User: The target is a PIN domain-containing protein.

Target sequence: MRQSPFTAVYDACVLYPAPLRDFLMWLGLSGRFRARWSTQIHEEWKRNLLINRPDLRPDQVDRTSALMDQAIPDGLVSDYEALIAGLRLPDPDDCHVLAAAIRCGASVIVTFNEKDFPQAALAPFGIEAQHPDLFIDNLFDLDAAAVVSAAQKQRAQLKSPPLDVDRYLDALLRQGLVQTVKALSTYRTIL

Starting minibinder sequence: SSLAEELRIYAELIRSADDPDTADEILDRMESVARKHSDEDSDDISVLYLKVMLIFTQYYGIYFF

The predicted pose of the binder on its target:
């Protein structure tokens, strides 16, 4: 009997940069794991985007999160707020992420900020924090075809301007995906 | 399905739009149509929403280069 796919919560910091967010969304559609987030996670990355891009209107940014929720309808986690008060993390403002992960039965929180999710705090819940490069590289070991397919789909949509394979891989590398890009490079002829 | 094909047309119109307000207006129409037919969810529809998200983020210069 095959085990059920694992569940991963995406922290706001991995959803803030659009190239990484886009790749993570395509990976979530692969069906190899269950991608999850929350309205609070959305509000966090959207708030930071508006601070850095004050030319944007909130409704334009809200449209992006709405399209994420429509693309993966099961992605939105709710009913975790009561858990927050019982959780302790270095930054109390991160407890909602852990609460959502507990609520949805996640085994992974994907985040750049691993120090904000120390193993000692997560281990009692069976949860691990993973840098997105480690997360995607682990997915590559599990199902290389799924990761390559997500990369193919992402690159195919970039048309203003079209990105050749080297420029596409550079865009991922700039997101800190060093091992992921190394692994994808062995498949460059079909990207 | 005819819904997926209609949504593909809207996505192409957004891609070719001359200005942001026109693109937003077309996206509003696309979302309205998709919401009215939400019980017809399929992998094709999910893929279209993700494609539209990417077009939108590129159009507003959010994507990063």
């Amino acid at each position: 009997m095959r085990q059920s796919p694992f569940t991963a919560v995406y922290d706001a910091c991995v959803l803030y940069p659009a190239p990484l967010r886009d790749f993570l969304m395509w990976l979530g559609l692969s069906g190899r794991f269950r991608a999850r987030w929350s309205t609070q996670i959305h509000e966090e990355w959207k708030r930071n985007l508006l601070i850095n891009r004050p030319d944007l209107r909130p409704d334009q940014v809200d449209r992006t999160s709405a399209l994420m929720d429509q693309a993966i309808p099961d992605g939105l986690v709710s009913d975790y707020e009561a858990l927050i008060a019982g959780l302790r993390l270095p930054d109390p403002d991160d407890c909602h992420v852990l609460a959502a992960a507990i609520r949805c039965g996640a085994s992974v929180i994907v985040t750049f900020n691993e120090k904000d999710f120390p193993q000692a705090a997560l281990a009692p819940f069976g949860i691990e924090a993973q840098h997105p490069d480690l997360f995607i590289d682990n997915l590559f070991d599990l199902d290389a075809a799924a990761v390559v397919s997500a990369a193919q789909k992402q690159r195919a949509q970039l048309k203003s301007p079209p990105l050749d394979v080297d420029r596409y891989l550079d865009a991922l590398l700039r997101q800190g995906l060093v091992q992921t890009v190394k692994a994808l490079s062995t498949y460059r002829t079909i990207l | 399905s005819s819904l997926a094909e209609e949504l593909r047309i809207y996505a192409e119109l957004i891609r070719s739009a001359d200005d942001p307000d026109t693109a937003d207006e077309i996206l509003d129409r696309m979302e309205s149509v998709a919401r009215k037919h939400s019980d017809e969810d399929s992998d094709d529809i999910s893929v279209l929403y993700l494609k539209v998200m990417l077009i939108f983020t590129q159009y507003y210069g959010i994507y990063f280069f």

Reply: Every structure and binding effect discussed here is a computed prediction, not a measurement.

User: The first variant combines T57S and I62E. The binder's Thr57 only grazes target Arg21 and Thr64, while its Ile62 rests against target Leu49 and Leu56. Is this a better binder than the starting design?

Reply: Yes, it is predicted to be far better, and it becomes the baseline. Ser57 hydrogen-bonds to target Arg21 and Asp22, while Glu62 contacts target Ala18 and forms a salt bridge with Arg21. Giving these charged residues polar partners probably helps, though the two mutations' shares cannot be separated.

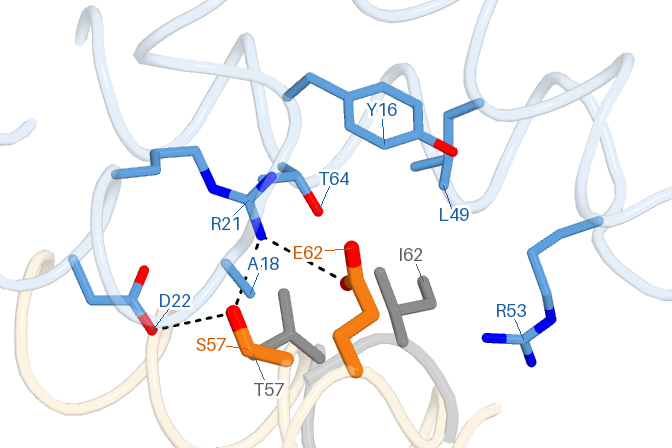
I62E and T57S near target Ala18, Arg21 and Asp22, with old side chains gray, new ones orange and target residues blue. Here and below, any dashes link polar atoms that lie close in one sampled model; the text goes by what most predictions agree on, which may be fewer bonds.

User: The binder's Gln58 touches target Leu158 and hydrogen-bonds to the backbone of Gln157. Is Q58T expected to enhance or reduce affinity?

Reply: It is expected to reduce it sharply. Thr58 bonds to target Arg21 and Thr64 instead, the pose shifts, and binder Ser46 loses its bond to the target's Ala71 backbone. Threonine may be too short to hold the stretch around target Leu158.

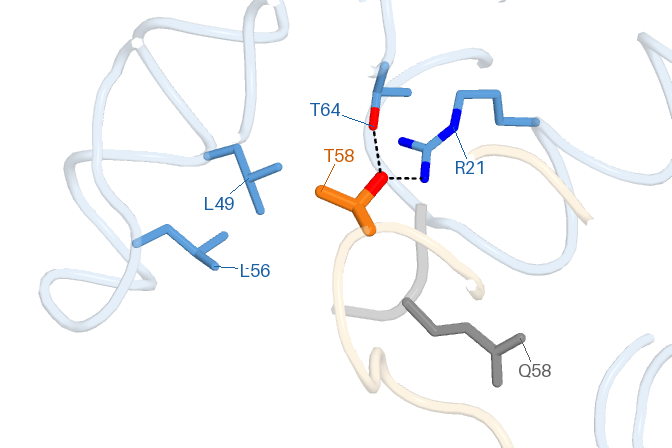
Q58T with target Arg21, Leu49, Leu56 and Thr64, the old binder laid onto the new pose.

User: On the binder's second helix, Glu31 forms a salt bridge with target Arg63 and a hydrogen bond with Gln70. Is E31K a gain or a loss?

Reply: A predicted loss. Lys31 hardly reaches target Gln70, and both Glu31's and binder Asp28's salt bridges to Arg63 disappear. Lysine probably brings an unwelcome positive charge near the arginine while offering little contact in return.

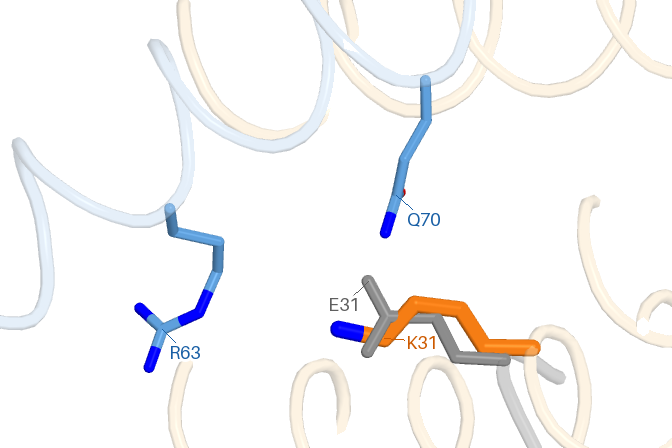
E31K with target Arg63 and Gln70.

User: Next come L27Q and Q58E together. Binder Leu27 lies against target Arg63 and Leu67, and Gln58 still holds target Gln157 and Leu158. Is recognition compromised?

Reply: Yes, it is predicted to suffer. Gln27 keeps target Arg63 but loses Leu67. Glu58 lies along target Leu158, Lys159 and Ser160, bonding to the backbone of the latter two. Lost hydrophobic contact may outweigh those bonds, but either mutation could be responsible.

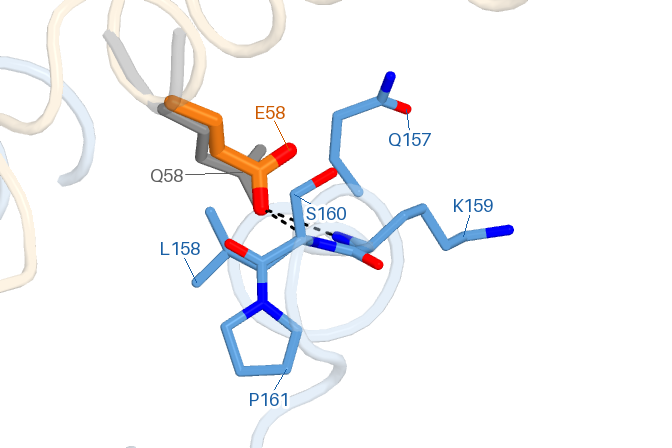
Q58E beside the target stretch from Gln157 to Pro161.

User: In the binder's third helix, Tyr49 covers target Leu67, Gln70 and Ala71, and Val52 also meets Leu67. Does Y49K with V52A make a better binder?

Reply: No, a much poorer one in the predictions. Lys49 retains only target Gln70 and Ala71, and Ala52 scarcely reaches Leu67. Both mutations withdraw nonpolar surface from that leucine, a plausible shared cause.

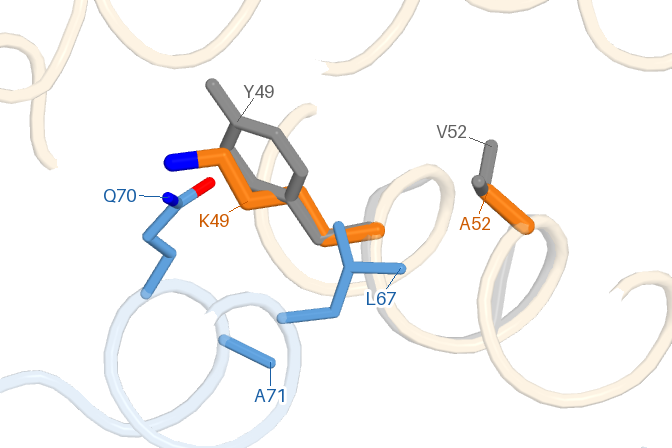
Y49K and V52A with target Leu67, Gln70 and Ala71.

User: Binder Met53 sits among target Asp22, Met25, Thr64, Leu67 and Met68. Binder Tyr60 touches target Leu56 and Gln60, with a backbone bond to Arg53. Should M53L with Y60L raise or lower affinity?

Reply: The pair is expected to lower it. Leu53 keeps its neighbors except target Asp22, Leu60 keeps the tyrosine's contacts, and binder Leu27 slips off target Leu67. These small changes do not show which mutation costs more.

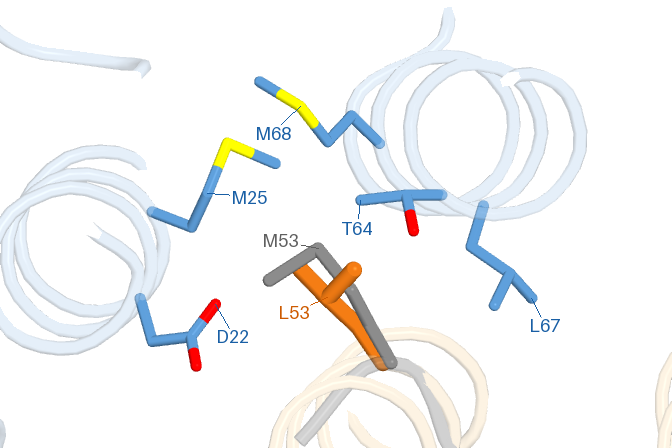
M53L among target Asp22, Met25, Thr64, Leu67 and Met68.

User: In the binder's tail, Tyr63 contacts target Ala18, Pro19, Asp22 and Leu158, and hydrogen-bonds to Asp22 and Gln154. Is Y63H a gain or a loss?

Reply: A loss, by the predictions. His63 merely brushes target Pro19, and binder Leu54 loses target Trp26 and Gln154. Histidine probably lacks the reach that lets tyrosine fill this site and bond through its hydroxyl.

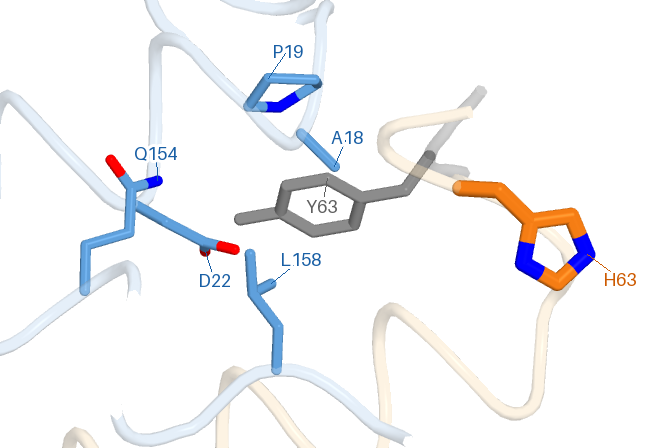
Y63H with target Ala18, Pro19, Asp22, Gln154 and Leu158.

User: Now M53L is paired with D41T. Binder Asp41 is in a loop with no steady target contact, and Met53 occupies the site around target Met25 and Met68. Does recognition suffer?

Reply: No, it is predicted to improve, and this variant becomes the baseline. Thr41 makes no steady contact either, and Leu53 again meets target Met25, Thr64, Leu67 and Met68. The contacts do not explain the gain, and neither mutation can be credited alone. The contrast does cast suspicion on Y60L in the earlier pair.

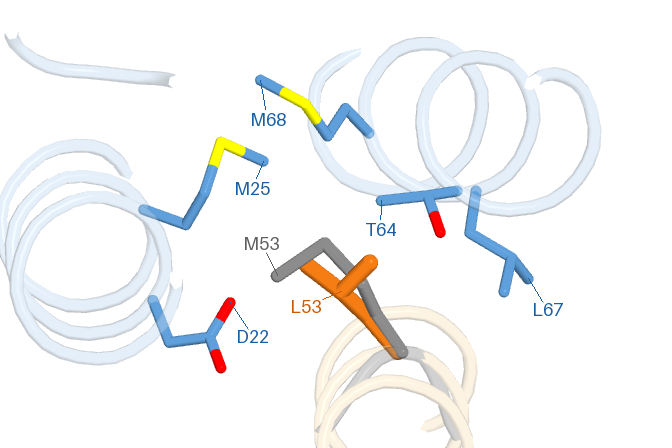
M53L with target Asp22, Met25, Thr64, Leu67 and Met68.

User: Binder Leu53 now fills that site, and binder Gly61 makes a backbone hydrogen bond to target Arg53. Is L53F with G61E a better binder?

Reply: No, it is modelled as far poorer, so the baseline stays. Phe53 extends to target Arg21 and Asp22. Glu61 gives up the backbone bond, touches target Ala18 and Leu49, and takes over the Arg21 salt bridge from binder Glu62. Crowding by the ring or rearrangement of the tail could be to blame.

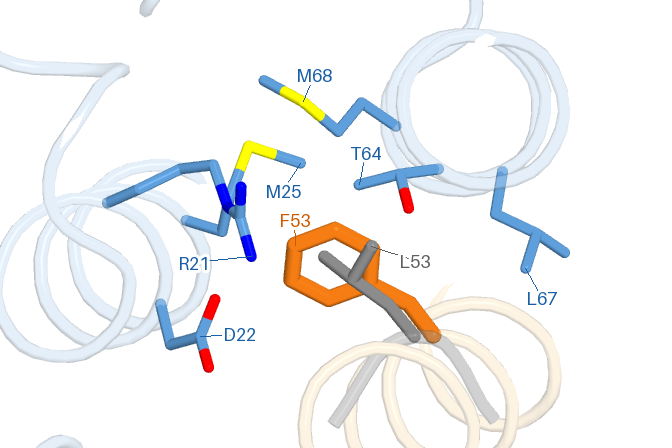
L53F with target Arg21, Asp22, Met25, Thr64, Leu67 and Met68.

User: In this baseline, binder Tyr49 lies against target Gln70 and Ala71. Is Y49Q expected to enhance or reduce affinity?

Reply: A large reduction is expected. Gln49 keeps both neighbors and even bonds to the target's Ala71 backbone, but binder Phe56 loses target Leu67. A flexible polar side chain seems a poor substitute for a broad ring here.

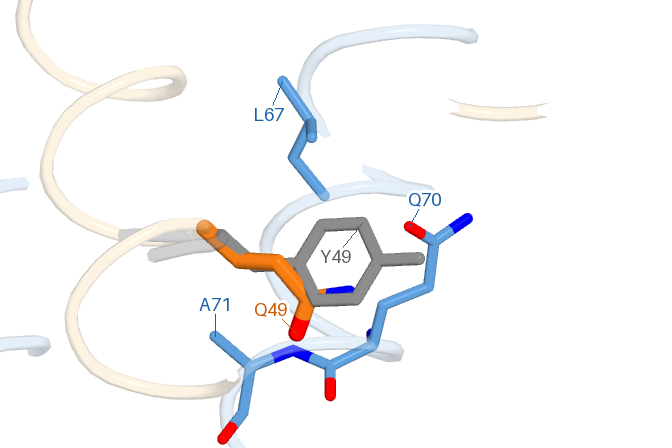
Y49Q with target Leu67, Gln70 and Ala71.

User: Another variant joins L53F to F56Y. Binder Leu53 contacts target Met25, Thr64, Leu67 and Met68, and binder Phe56 touches Leu67. Gain or loss?

Reply: A heavy predicted loss. Tyr56 adds target Arg63, Phe53 again spreads to target Arg21 and Asp22, and binder Glu62 loses target Ala18. Both variants containing Phe53 fare badly, suggesting that its ring is too bulky beside those charged residues.

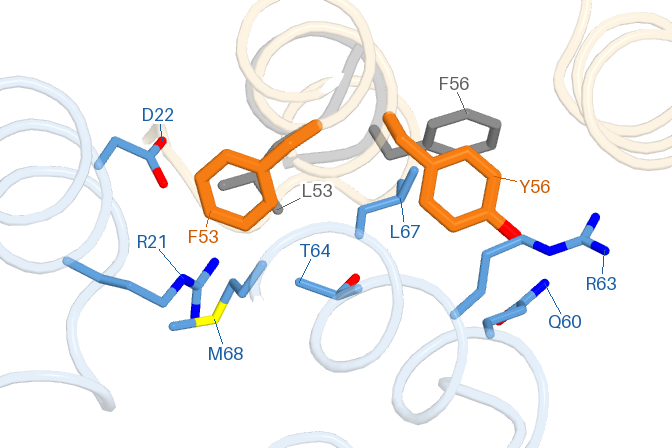
L53F and F56Y with target residues including Arg21, Asp22, Arg63 and Leu67.

User: Binder Leu27 meets target Arg63 and Leu67, while binder Lys51 lies against target Trp26 and Gln157. Does L27R with K51N compromise recognition?

Reply: Yes, the predictions say it does. Arg27 keeps its neighbors but puts a positive charge by target Arg63, which loses its salt bridge with binder Glu31. Asn51 bonds to target Gln157 but leaves Trp26. Repulsion and lost contact with the tryptophan may both contribute.

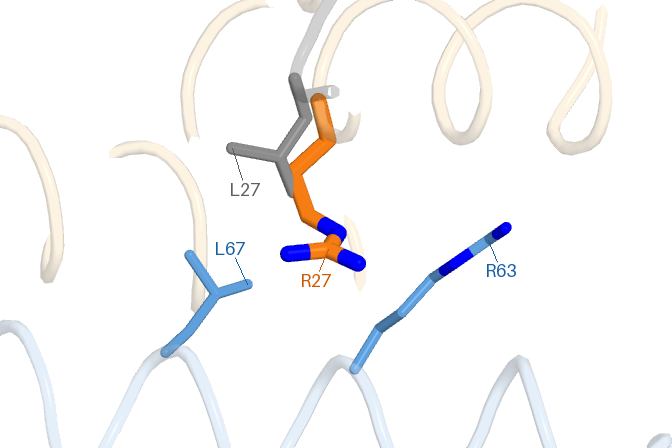
L27R with target Arg63 and Leu67.

User: The binder's last residue, Phe65, touches target Leu163. Does F65L give a better binder?

Reply: No, it is predicted to be on par, and the baseline stays. Leu65 has no steady contact, and binder Gly61 loses its bond to target Arg53. Apparently neither interaction is decisive.

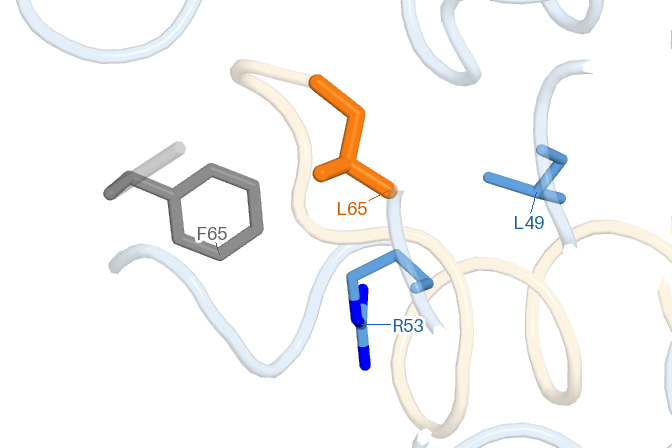
F65L with target Leu49 and Arg53, the old binder laid onto the new pose.

User: Would F65M, replacing the same ring beside target Leu163, enhance or reduce affinity?

Reply: It is expected to do neither, so Phe65 is kept. Met65 finds no lasting partner and the Gly61 bond goes again, while binder Phe64 picks up target Leu163. The terminal position seems tolerant.

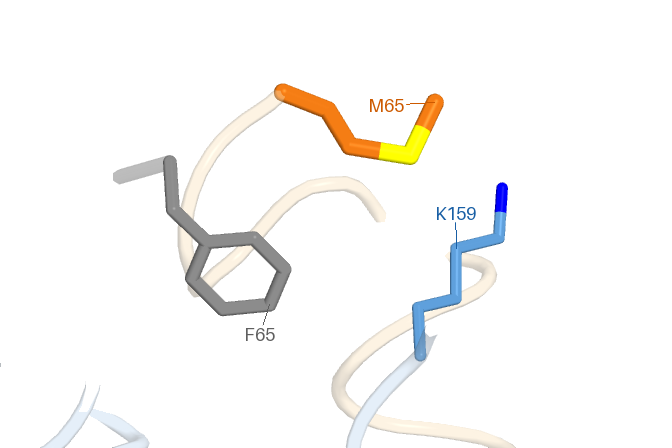
F65M with target Lys159, the old binder laid onto the new pose.

User: Back at binder Tyr49, against target Gln70 and Ala71, is Y49F a gain or a loss?

Reply: A predicted gain, and it is carried forward. Phe49 keeps both contacts and adds target Leu67, while binder Gln58 gains a bond to the target's Ser160 backbone. Together with the lysine and glutamine variants, this suggests that the patch prefers a nonpolar ring and has no need for the hydroxyl.

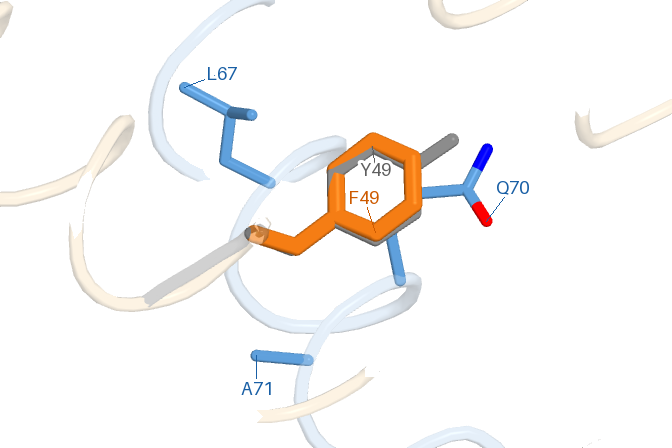
Y49F with target Leu67, Gln70 and Ala71.

User: Ile14, in the binder's first helix, has no steady target contact. Does I14L compromise recognition?

Reply: Yes, severely, according to the predictions. Leu14 also stays clear of the target, and binder Gln58 loses its bond to target Ser160. The contacts hardly account for so large an effect; altered packing within the binder is one possibility.

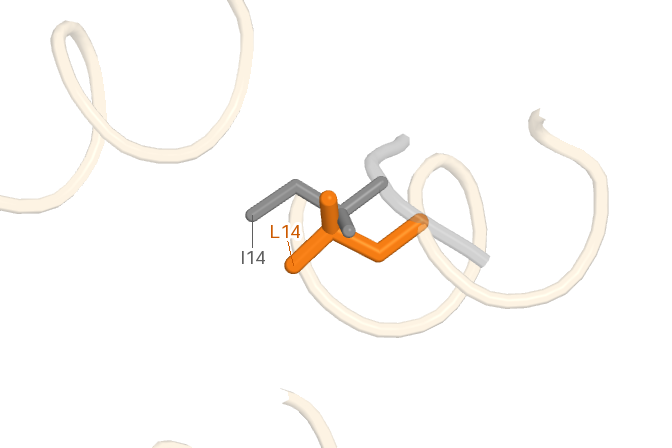
I14L, with no target residue close enough to be drawn.

User: Binder Phe56 rests on target Leu67. Does F56Y alone make a better binder?

Reply: No, the two are computed to be about equal, so Phe56 stays. Tyr56 keeps target Leu67 and adds Arg63 without evident benefit. Although the baseline has since changed, this points further to Phe53 as the problem in the earlier L53F and F56Y pair.

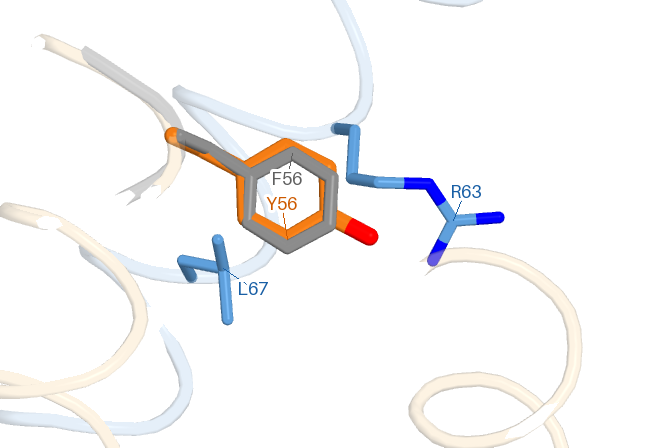
F56Y with target Arg63 and Leu67.

User: Binder Glu31 has its salt bridge with target Arg63. Is E31F expected to enhance or reduce affinity?

Reply: It is expected to enhance it, and it joins the baseline. Phe31 lies across target Arg63, Ala66, Leu67 and Gln70, while binder Asp21 and Asp24 gain salt bridges to target Arg57. Broad contact along this target helix, which lysine did not supply, seems worth more than the glutamate's charge, perhaps because binder Asp24 and Asp28 pair with Arg63 anyway.

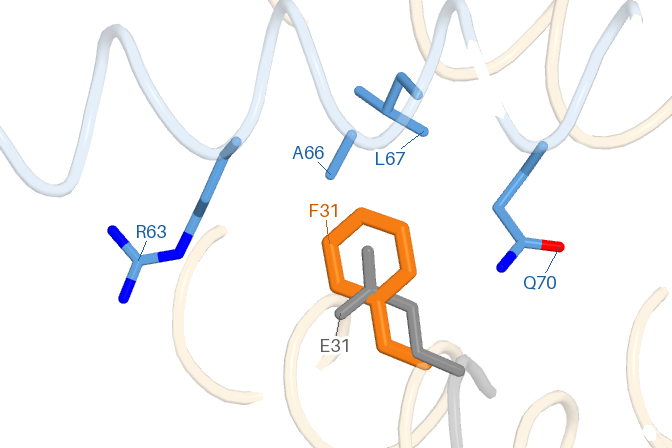
E31F with target Arg63, Ala66, Leu67 and Gln70.

User: Which design is best overall?

Reply: The current baseline, carrying E31F, D41T, Y49F, M53L, T57S and I62E. It is predicted to bind far better than the start, with a confidently modelled interface.

Final sequence: SSLAEELRIYAELIRSADDPDTADEILDRMFSVARKHSDETSDDISVLFLKVLLIFSQYYGEYFF

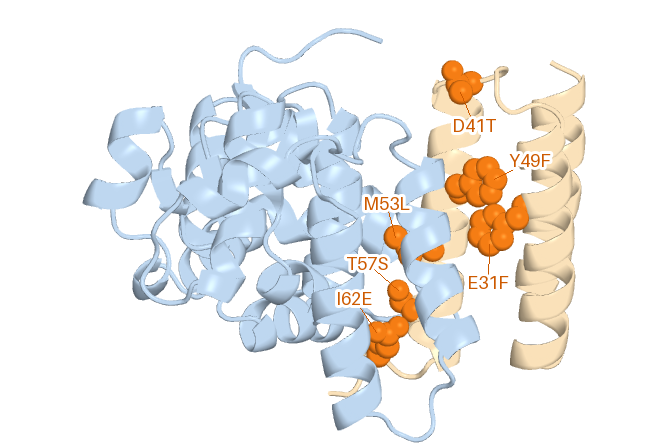
The whole final complex, with the target pale blue, the binder pale orange and side chains that differ from the start as orange spheres.

User: What does this target want from a binder?

Reply: The predictions favor nonpolar cover around target Leu67, supplied by binder Leu27, Phe31, Phe49, Val52, Leu53 and Phe56. Phenylalanine does best among the residues tried at 31 and 49, while 53 seems to suit a medium-sized, nonaromatic side chain. Binder Leu50 and Leu54 extend this face to target Trp26.

Around it, they favor matched polar partners: binder Ser57 and Glu62 at target Arg21, binder Tyr63 bonding to target Asp22 and Gln154, binder Gln58 reaching the backbone near target Ser160, and aspartates facing target Arg57 and Arg63.

They disfavor positive charge near target Arg63 and, on the binder, polar replacements for the ring at 49, threonine at 58, histidine at 63 and probably phenylalanine at 53. Positions 56 and 65 tolerate the conservative swaps tried, whereas Ile14 is best kept even though it makes no steady contact with the target.